Engineer: Which surface of the target does the binder cover? The target is a type II toxin-antitoxin system toxin of the death-on-curing family, from Oerskovia, and the binder is a nanobody. Residues are numbered sequentially along each chain as shown.
Target sequence: MTRYVTLTEAMAVVDRNSWHVRDLGLLDSVCQRPRARMYDVELYEGLDLKAATIMDSANRLHPLHDGNKRLSLILVHVFYALNGRRLVGDQIEMADFVIEVADTHLPLEKMSEWLDAHTRERRG
Starting nanobody: QVQLVESGGGLVQAGGSLRLSCAASGRTISDYFVGWFRQAPGKERDIVAAIDWTGAAPYYADSVKGRFTISRDNAKNTVYLQMNSLKPEDTAVYYCNAQKDYNAGRGADTSWGQGTQVTVSS

Predicted starting complex, target first:
Amino acid sequence: MTRYVTLTEAMAVVDRNSWHVRDLGLLDSVCQRPRARMYDVELYEGLDLKAATIMDSANRLHPLHDGNKRLSLILVHVFYALNGRRLVGDQIEMADFVIEVADTHLPLEKMSEWLDAHTRERRG
Amino acid sequence: QVQLVESGGGLVQAGGSLRLSCAASGRTISDYFVGWFRQAPGKERDIVAAIDWTGAAPYYADSVKGRFTISRDNAKNTVYLQMNSLKPEDTAVYYCNAQKDYNAGRGADTSWGQGTQVTVSS
Repeated sequence: MTRYVTLTEAMAVVDRNSWHVRDLGLLDSVCQRPRARMYDVELYEGLDLKAATIMDSANRLHPLHDGNKRLSLILVHVFYALNGRRLVGDQIEMADFVIEVADTHLPLEKMSEWLDAHTRERRG
Repeated sequence: QVQLVESGGGLVQAGGSLRLSCAASGRTISDYFVGWFRQAPGKERDIVAAIDWTGAAPYYADSVKGRFTISRDNAKNTVYLQMNSLKPEDTAVYYCNAQKDYNAGRGADTSWGQGTQVTVSS
């Protein structure tokens, strides 16, 4: 069963980084998108596609005045950790990916492929 | 407050194509999730395809993958379903549904159109 980042958890991240929320409803929207359903069908199947929606939404909706790129990456780390996975790669690789997502609106499928290639199970 | 009108249905031979339109009025649906559903006689309404507000990562039922394409034109406040390689089993009334919230469908705040008939002859 997939575990999702809650608004409370997202606010804890915001507070720890001393960021300022521009629109709390948009931050909630970032947190809720991965669980979107249409009738009995999940719109975003699988952890990588769900993580992609978090990153995409944070960088499109701009729930914070500043720090949305960093927020998006931290929330994806939290999301994977909740689900027994971890992102792997160096800081430059991660930053370049987030910048590409934010600047080009990289398709969710492409983001999902990148995330699949850069995640591992937390237990070997 | 959102009114949806489906169009583009009709009679077509197997292997043919149709393009359905879901035109919205009363409110802009650019930030809505939009889905196409179909209902054959004596069956429940089933999801066919859905598209999020960004137009990215459309969902498709397995029975239509590779044959159907959902798209949206927010400037025209309209969502489309391009149906290629049609089969007799695609015969149904097709409905569009628009919802603003992420937990839509049964019991959620949603809007439906009246439907458009698609009939595929063998």

Analyst: It covers two neighboring kinds of surface. One is a set of helical residues, including the target's S29, Q32, R33, S57, R60 and L61, rich in positive charge. The other is a loop running from the target's R35 to Y44, where A36, M38, Y39, V41 and L43 offer mostly greasy or aromatic contacts. In the starting design, CDR2 leans on the helices and part of the loop, CDR3 lies along the loop, and the binder's F33 in CDR1 touches the target's A36 and L43. These structures, and every outcome we discuss, are a prediction model's reading of the interface; none is a laboratory measurement.

Engineer: The starting design is the first parent. Its A57 sits in CDR2 against the target's L108. Could A57P weaken the interaction with the target?

Analyst: Unlikely; it is predicted to strengthen it, by a large margin, so A57P is carried forward as the parent. The pose shifts, and P57 rests on the target's R60 instead of L108. The binder's F33 adds contact with M38, and its T54 trades R60 for L26 and L61. The design improves even though the binder's D52 loses its salt bridge to the target's R33 and its H-bond to Y44. A plausible reason is that proline stiffens the CDR2 loop.

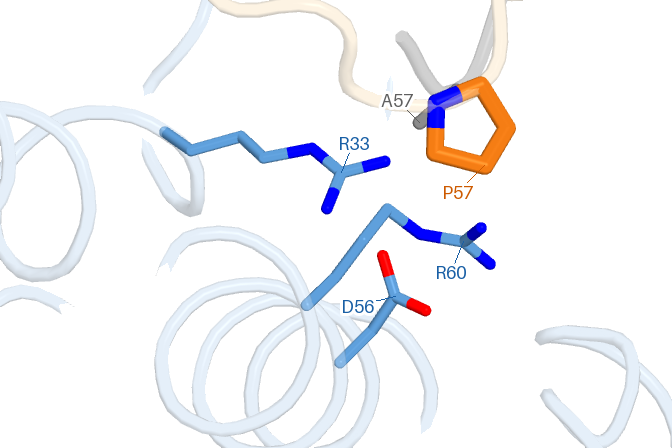
Close-up of A57P, with the old side chain gray, the new one orange and the target's R33, D56 and R60 blue; the old binder is laid onto the new pose. The close-ups each come from a single predicted structure, whose polar contacts are dashed; the text counts only contacts that most of the models share.

Engineer: Now three substitutions together: F33I in CDR1, with N103L and D109L in CDR3. Does the binder become less sticky toward the target?

Analyst: Yes, much less sticky, according to the prediction, so the A57P design remains the parent. I33 keeps the target's M38 and L43 but loses A36. L103 loses the contact N103 has with R37, and L109 only grazes M38. The pose shifts too: D52 regains its polar contacts with the target's R33 and Y44, while T54 and P57 lose their packing on L26, L61 and R60. With three changes at once, the blame can't be assigned.

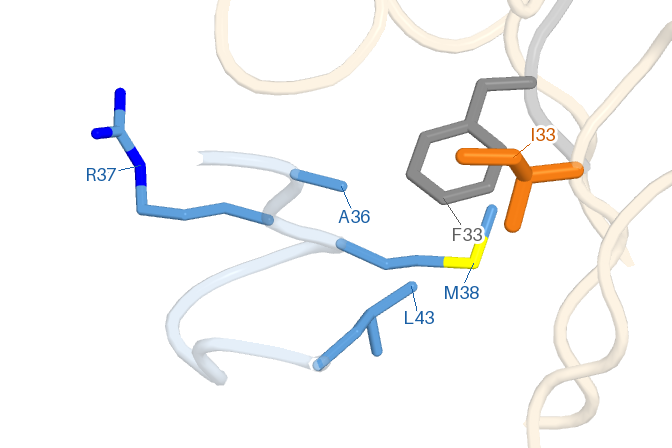
Close-up of F33I from the triple substitution, with the target's A36, R37, M38 and L43.

Engineer: Take position 33 alone, with a larger aromatic. Does F33W leave the binding affinity of the binder intact?

Analyst: No, affinity is predicted to drop, and the parent stands. W33 still packs on the target's M38 and L43, but contact with A36 is gone. The bulkier ring perhaps fits this spot less well than phenylalanine.

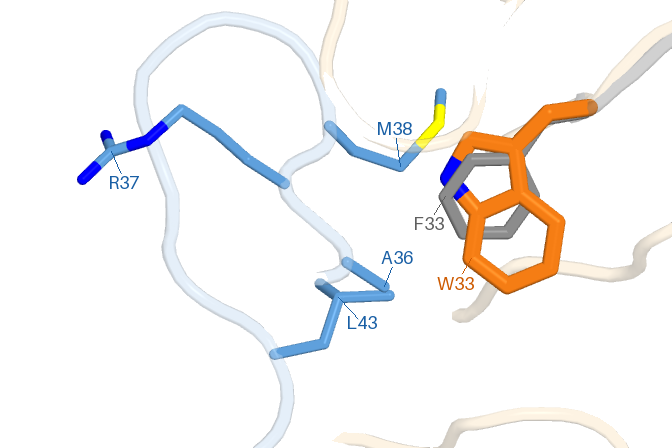
Close-up of F33W, with the target's A36, R37, M38 and L43.

Engineer: And a smaller, non-aromatic side chain at the same place: is the F33I variant worth pursuing for binding?

Analyst: No, it is expected to bind worse, so F33 stays in the parent. I33 holds only the target's M38, whereas F33 also reaches A36 and L43. Isoleucine probably offers too little surface here. This single substitution shows that F33I carries a cost of its own, though it doesn't settle what N103L and D109L do in the triple.

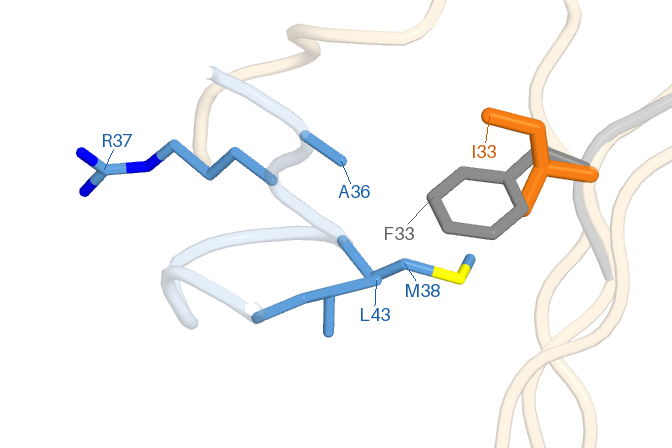
Close-up of F33I as a single substitution, with the target's A36, R37, M38 and L43.

Engineer: The binder's Y59, at the far end of CDR2, packs on the target's L43 in the parent. Could Y59K weaken the interaction?

Analyst: Yes, it likely weakens it a great deal in the model's view, and the parent is kept. K59 moves to the target's V41. Elsewhere, the binder's I47 loses M38, T54 loses L26, and Q99 loses its H-bond to the backbone of Y39. New contacts from the binder's R45, N103 and A104 to the target's Y39 and R37 don't make up for this. A charged, flexible lysine is probably a poor replacement for an aromatic ring beside greasy residues.

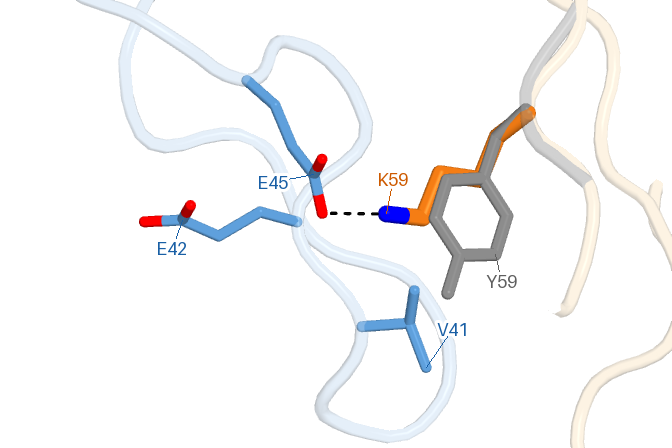
Close-up of Y59K, with the target's V41, E42 and E45; the old binder is laid onto the new pose.

Engineer: Consider F33I, P57R and T110G together, the last being in CDR3. With that variant, does the binder become less sticky toward the target?

Analyst: Yes, far less sticky, by prediction; the parent is unchanged. R57 looks productive by itself: it forms a salt bridge with the target's E109, an H-bond to the backbone of L43, and packing on L49 and L108. Yet the binder's K65 gives up its own salt bridge with E109, and T54 leaves L26 and L61. Position 110 has no steady contact before or after. F33I is already unfavorable alone, but the shares of the other two remain unknown.

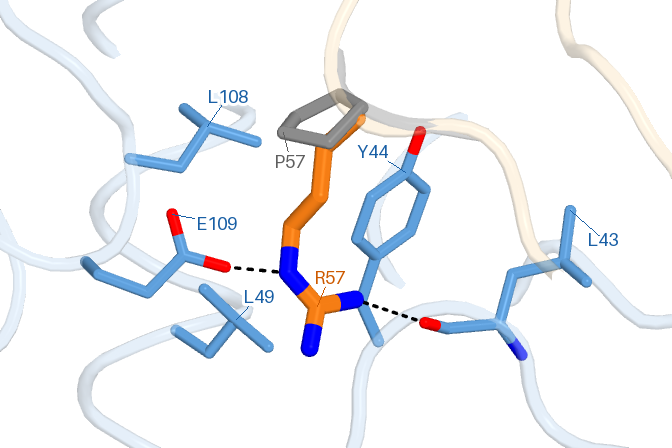
Close-up of P57R from the triple substitution, with the target's L43, Y44, L49, L108 and E109; the old binder is laid onto the new pose.

Engineer: The binder's G55, at the tip of CDR2, only grazes the target's R60. Does G55D leave the binding affinity intact?

Analyst: Yes, affinity is predicted to stay about the same, so G55D isn't adopted. D55 makes only slight contact with the target's R60 and L61. An acid near an arginine sounds attractive, but contact this light probably adds little.

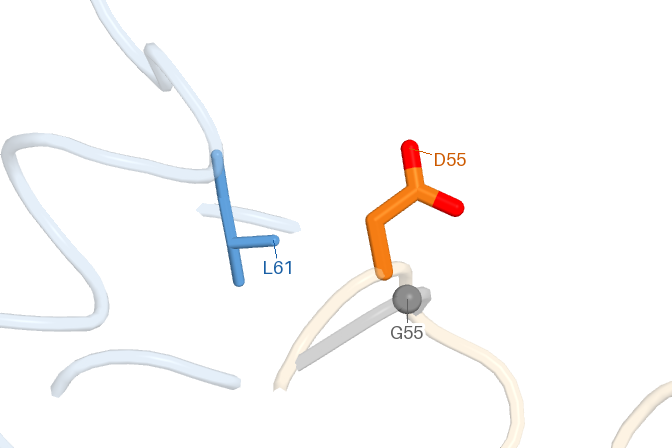
Close-up of G55D, with the target's L61.

Engineer: What about V34Y, T54V and Y59L together? In the parent, V34 lightly touches the target's M38, T54 packs on L26 and L61, and Y59 packs on L43. Is this variant worth pursuing for binding?

Analyst: No, it is predicted to bind far worse, and the parent holds. The model can't place this binder reliably, so its new contacts can't be read, and nothing separates the three effects.

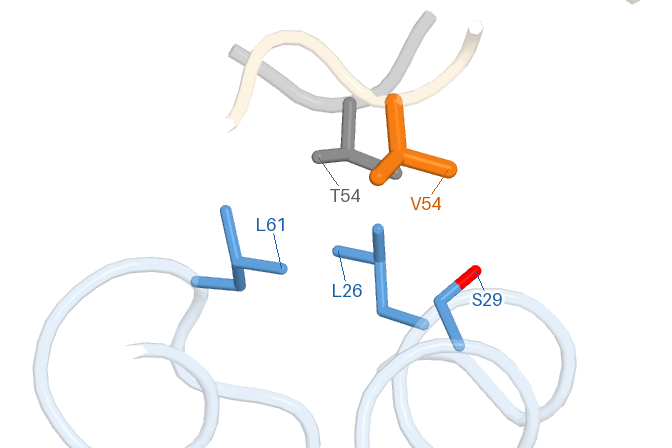
Close-up of T54V from the triple substitution, laid onto the earlier design's pose, with the target's L26, S29 and L61.

Engineer: Another triple: W53S and P57I in CDR2, with Q99I in CDR3. Could it weaken the interaction with the target?

Analyst: Yes, the computed result is a much weaker interaction, and the parent remains in place. In the parent, W53 lightly touches the target's S29, P57 packs on R60, and Q99 packs on M38 while its side chain H-bonds to the backbones of R37 and Y39. Isoleucine can't form those H-bonds, but again the model finds no dependable pose, so the cause stays open.

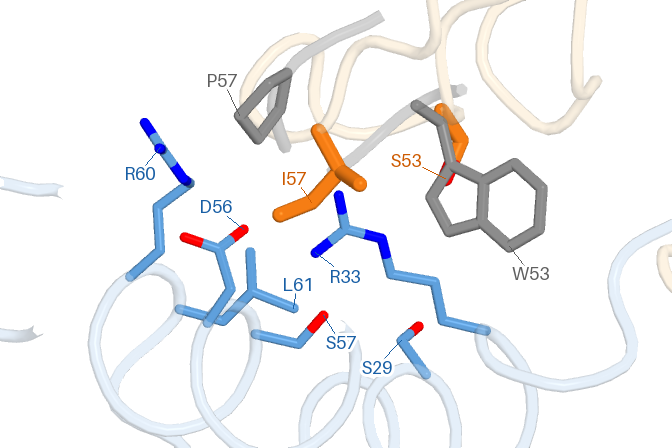
Close-up of W53S and P57I, with the target's S29, R33, D56, S57, R60 and L61.

Engineer: Try P57S, Q99M and Y102L. With that variant, does the binder become less sticky toward the target?

Analyst: Yes, much less sticky in the prediction, so the parent carries on. S57 swaps the target's R60 for L108, packing on it and H-bonding to its backbone. M99 packs on R37 and M38 but loses both H-bonds to the loop's backbone. L102 keeps Q32, while Y102 also packs on S29, R33 and A36 and shares a backbone-to-backbone H-bond with R37. The CDR3 losses are a likely contributor, though the substitutions aren't separated.

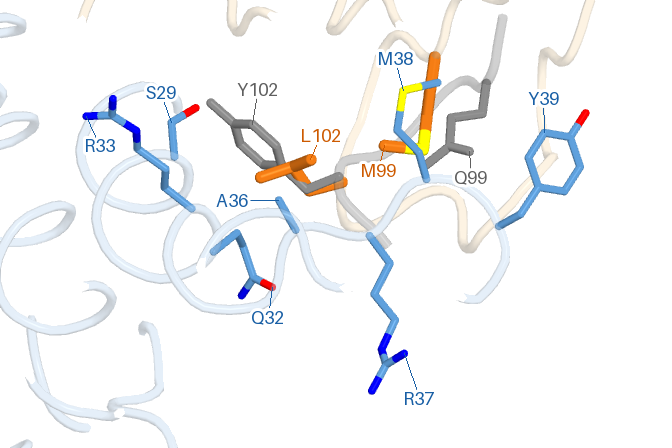
Close-up of Q99M and Y102L, with the target's S29, Q32, R33, A36, R37, M38 and Y39.

Engineer: Position 57 alone, then, with a polar side chain. Does P57N leave the binding affinity intact?

Analyst: No, affinity is predicted to drop sharply, and P57 is retained. N57 packs on the target's L49 rather than R60, and the pose shifts. D52 recovers its salt bridge with the target's R33 and its H-bond to Y44, but T54 loses L26 and L61, and F33 exchanges M38 for Y44. Asparagine lacks proline's rigidity, which may be what the loop needs.

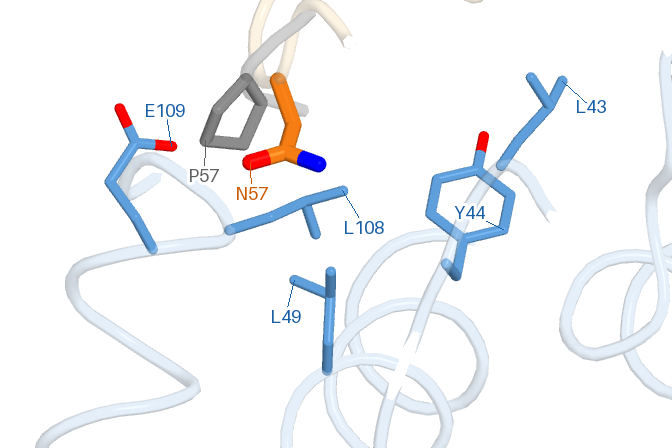
Close-up of P57N, with the target's L43, Y44, L49, L108 and E109; the old binder is laid onto the new pose.

Engineer: Back to CDR1, with a negative charge. Is the F33E variant worth pursuing for binding?

Analyst: No, it is modelled as binding far worse, so the parent keeps F33. E33 touches only the target's L43, losing A36 and M38. The pose shifts, and T54 and P57 lose their contacts with L26, L61 and R60. A charged side chain is probably unsuited to this greasy part of the loop.

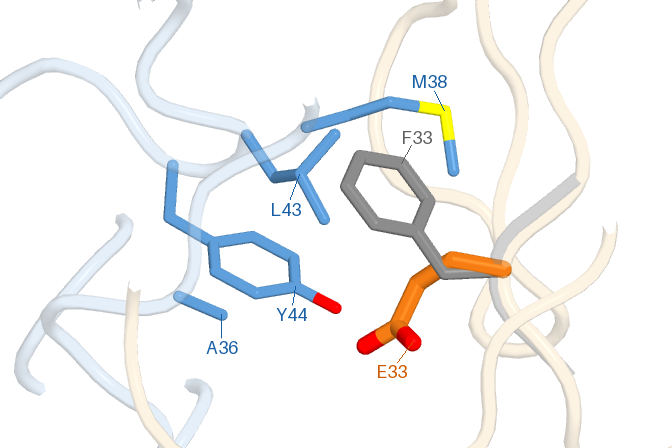
Close-up of F33E, with the target's A36, M38, L43 and Y44; the old binder is laid onto the new pose.

Engineer: Now A56L in CDR2 with A104G and G105T in CDR3. A56 packs on the target's R33, while A104 and G105 have no steady contact. Could this set weaken the interaction?

Analyst: Unlikely; it is predicted to strengthen it, and all three substitutions join the parent. L56 packs on the target's R33, S57, R60 and L61. G104 forms a backbone-to-backbone H-bond with R37, and T105 packs on R37. The price is T54's contact with L26 and N103's with R37. Leucine's larger greasy surface plausibly helps, but the three contributions aren't isolated.

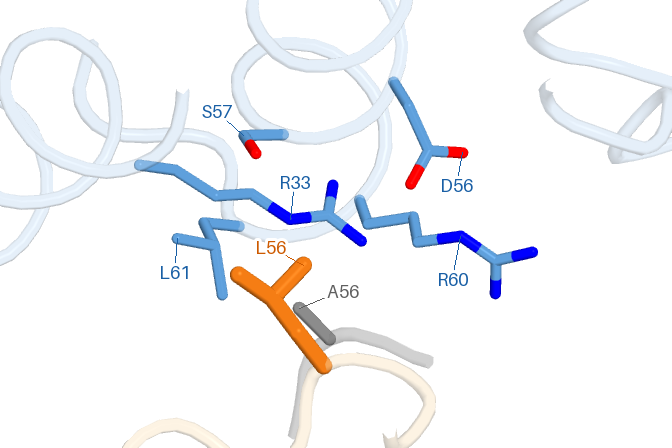
Close-up of A56L from the triple substitution, with the target's R33, D56, S57, R60 and L61.

Engineer: In this new parent, the binder's D52 has no steady contact with the target. With D52L, does the binder become less sticky?

Analyst: No, it becomes stickier, by prediction, and D52L is carried forward. L52 packs on the target's L43, and the neighboring W53 gains an H-bond to S29 plus packing on S29 and Q32. F33 gives up A36, M38 and L43. A greasy side chain likely suits L43 better than an idle acid does.

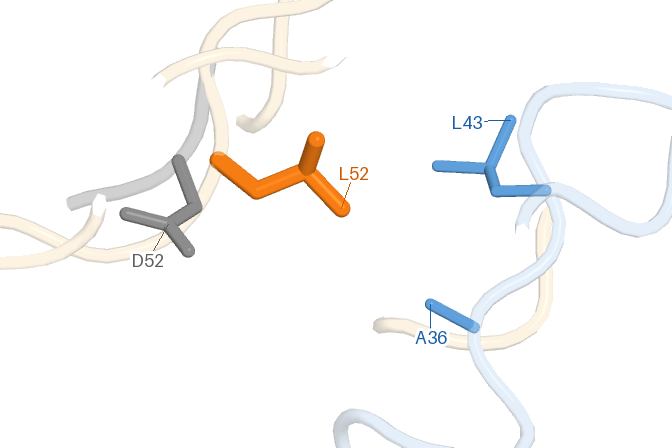
Close-up of D52L, with the target's A36 and L43.

Engineer: On that parent, take V34D, P57V and N97Y together. Does the set leave the binding affinity intact?

Analyst: No, affinity is predicted to fall heavily, and the D52L design stays the parent. Y97 packs on the target's M38 and Y39, which N97 only grazes, and Y102 gains an H-bond to S29. However, V57 makes only light contact with R33, Y44 and R60, and W53 loses Q32, R33 and A36. D34 still just brushes M38. The contacts don't reveal which substitution is responsible.

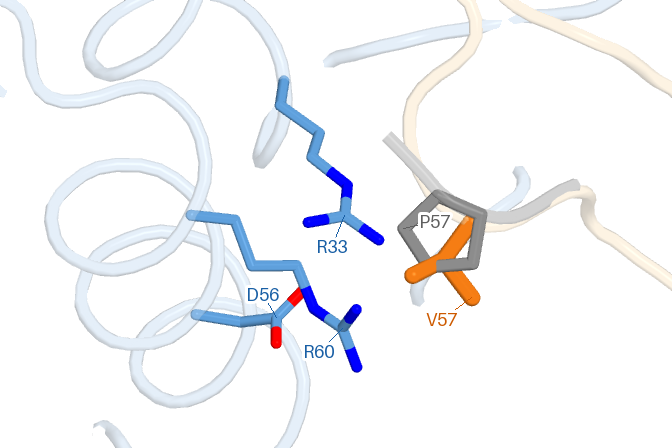
Close-up of P57V from the triple substitution, with the target's R33, D56 and R60.

Engineer: The binder's T105 now shares a backbone-to-backbone H-bond with the target's Y39. Is the T105N variant worth pursuing for binding?

Analyst: Not for binding; it is predicted to be about unchanged, so T105 stays. N105 keeps the same H-bond and adds packing on the target's Y39 and D40. The shared backbone contact may explain why the side chain matters little.

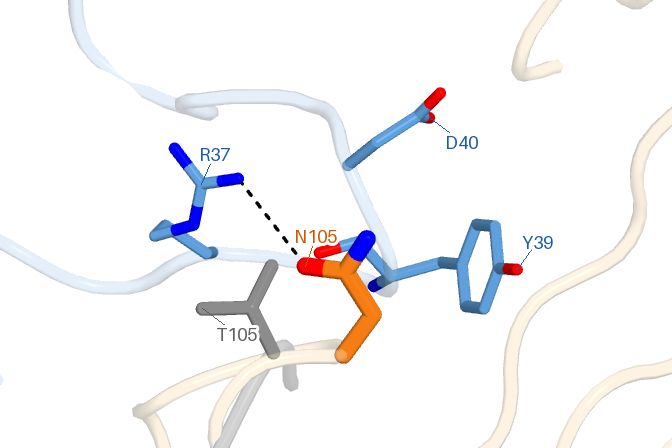
Close-up of T105N, with the target's R37, Y39 and D40.

Engineer: Which design stands as the overall best?

Analyst: The one combining A57P, A56L, A104G, G105T and D52L, predicted to be far better than the starting design, with a confidently modelled interface.
Final design: QVQLVESGGGLVQAGGSLRLSCAASGRTISDYFVGWFRQAPGKERDIVAAILWTGLPPYYADSVKGRFTISRDNAKNTVYLQMNSLKPEDTAVYYCNAQKDYNGTRGADTSWGQGTQVTVSS

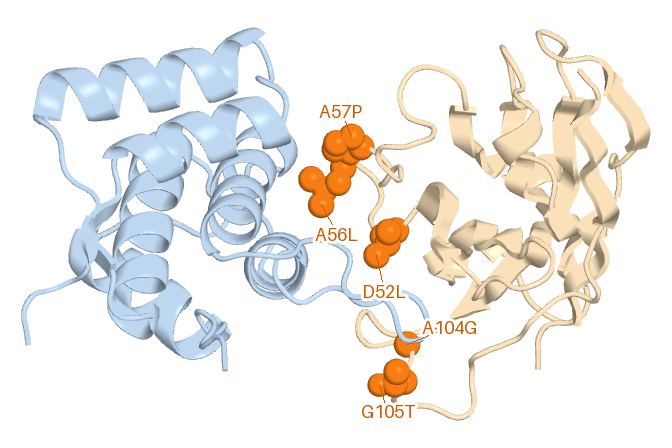
The whole final complex, with the target pale blue, the binder pale orange and the side chains that differ from the start shown as orange spheres.

Engineer: What does this target want from a binder?

Analyst: The predictions favor a firm, mostly greasy CDR2. Proline is preferred at 57: asparagine is much worse alone, and every set that replaces this proline also fails. Leucine at 52 suits the target's L43, and leucine at 56 covers R33, S57, R60 and L61, though its benefit is seen only alongside two CDR3 changes. Y59 should stay aromatic rather than become lysine. W53 bridges the target's S29, Q32, R33 and A36, but its replacement is tested only in a group.

In CDR3, Q99's side chain holds the backbones of the target's R37 and Y39, and Y102 covers Q32, R35 and A36. Keeping both is sensible, if not proven residue by residue. Positions 104 and 105 contribute backbone H-bonds, and 105 tolerates threonine or asparagine.

In the framework, F37, I47 and W112 support the greasy loop contacts, while K65 pairs with the target's E109. The binder's D62 sits near that same E109 with like charge, an untested weak point.

At 33, phenylalanine outperforms tryptophan, isoleucine and especially glutamate, but those comparisons precede D52L, after which F33 has no steady contact. Above all, avoid charge against the greasy loop, and don't judge a substitution by one new polar contact: D52's salt bridge returns in several designs predicted to be much worse.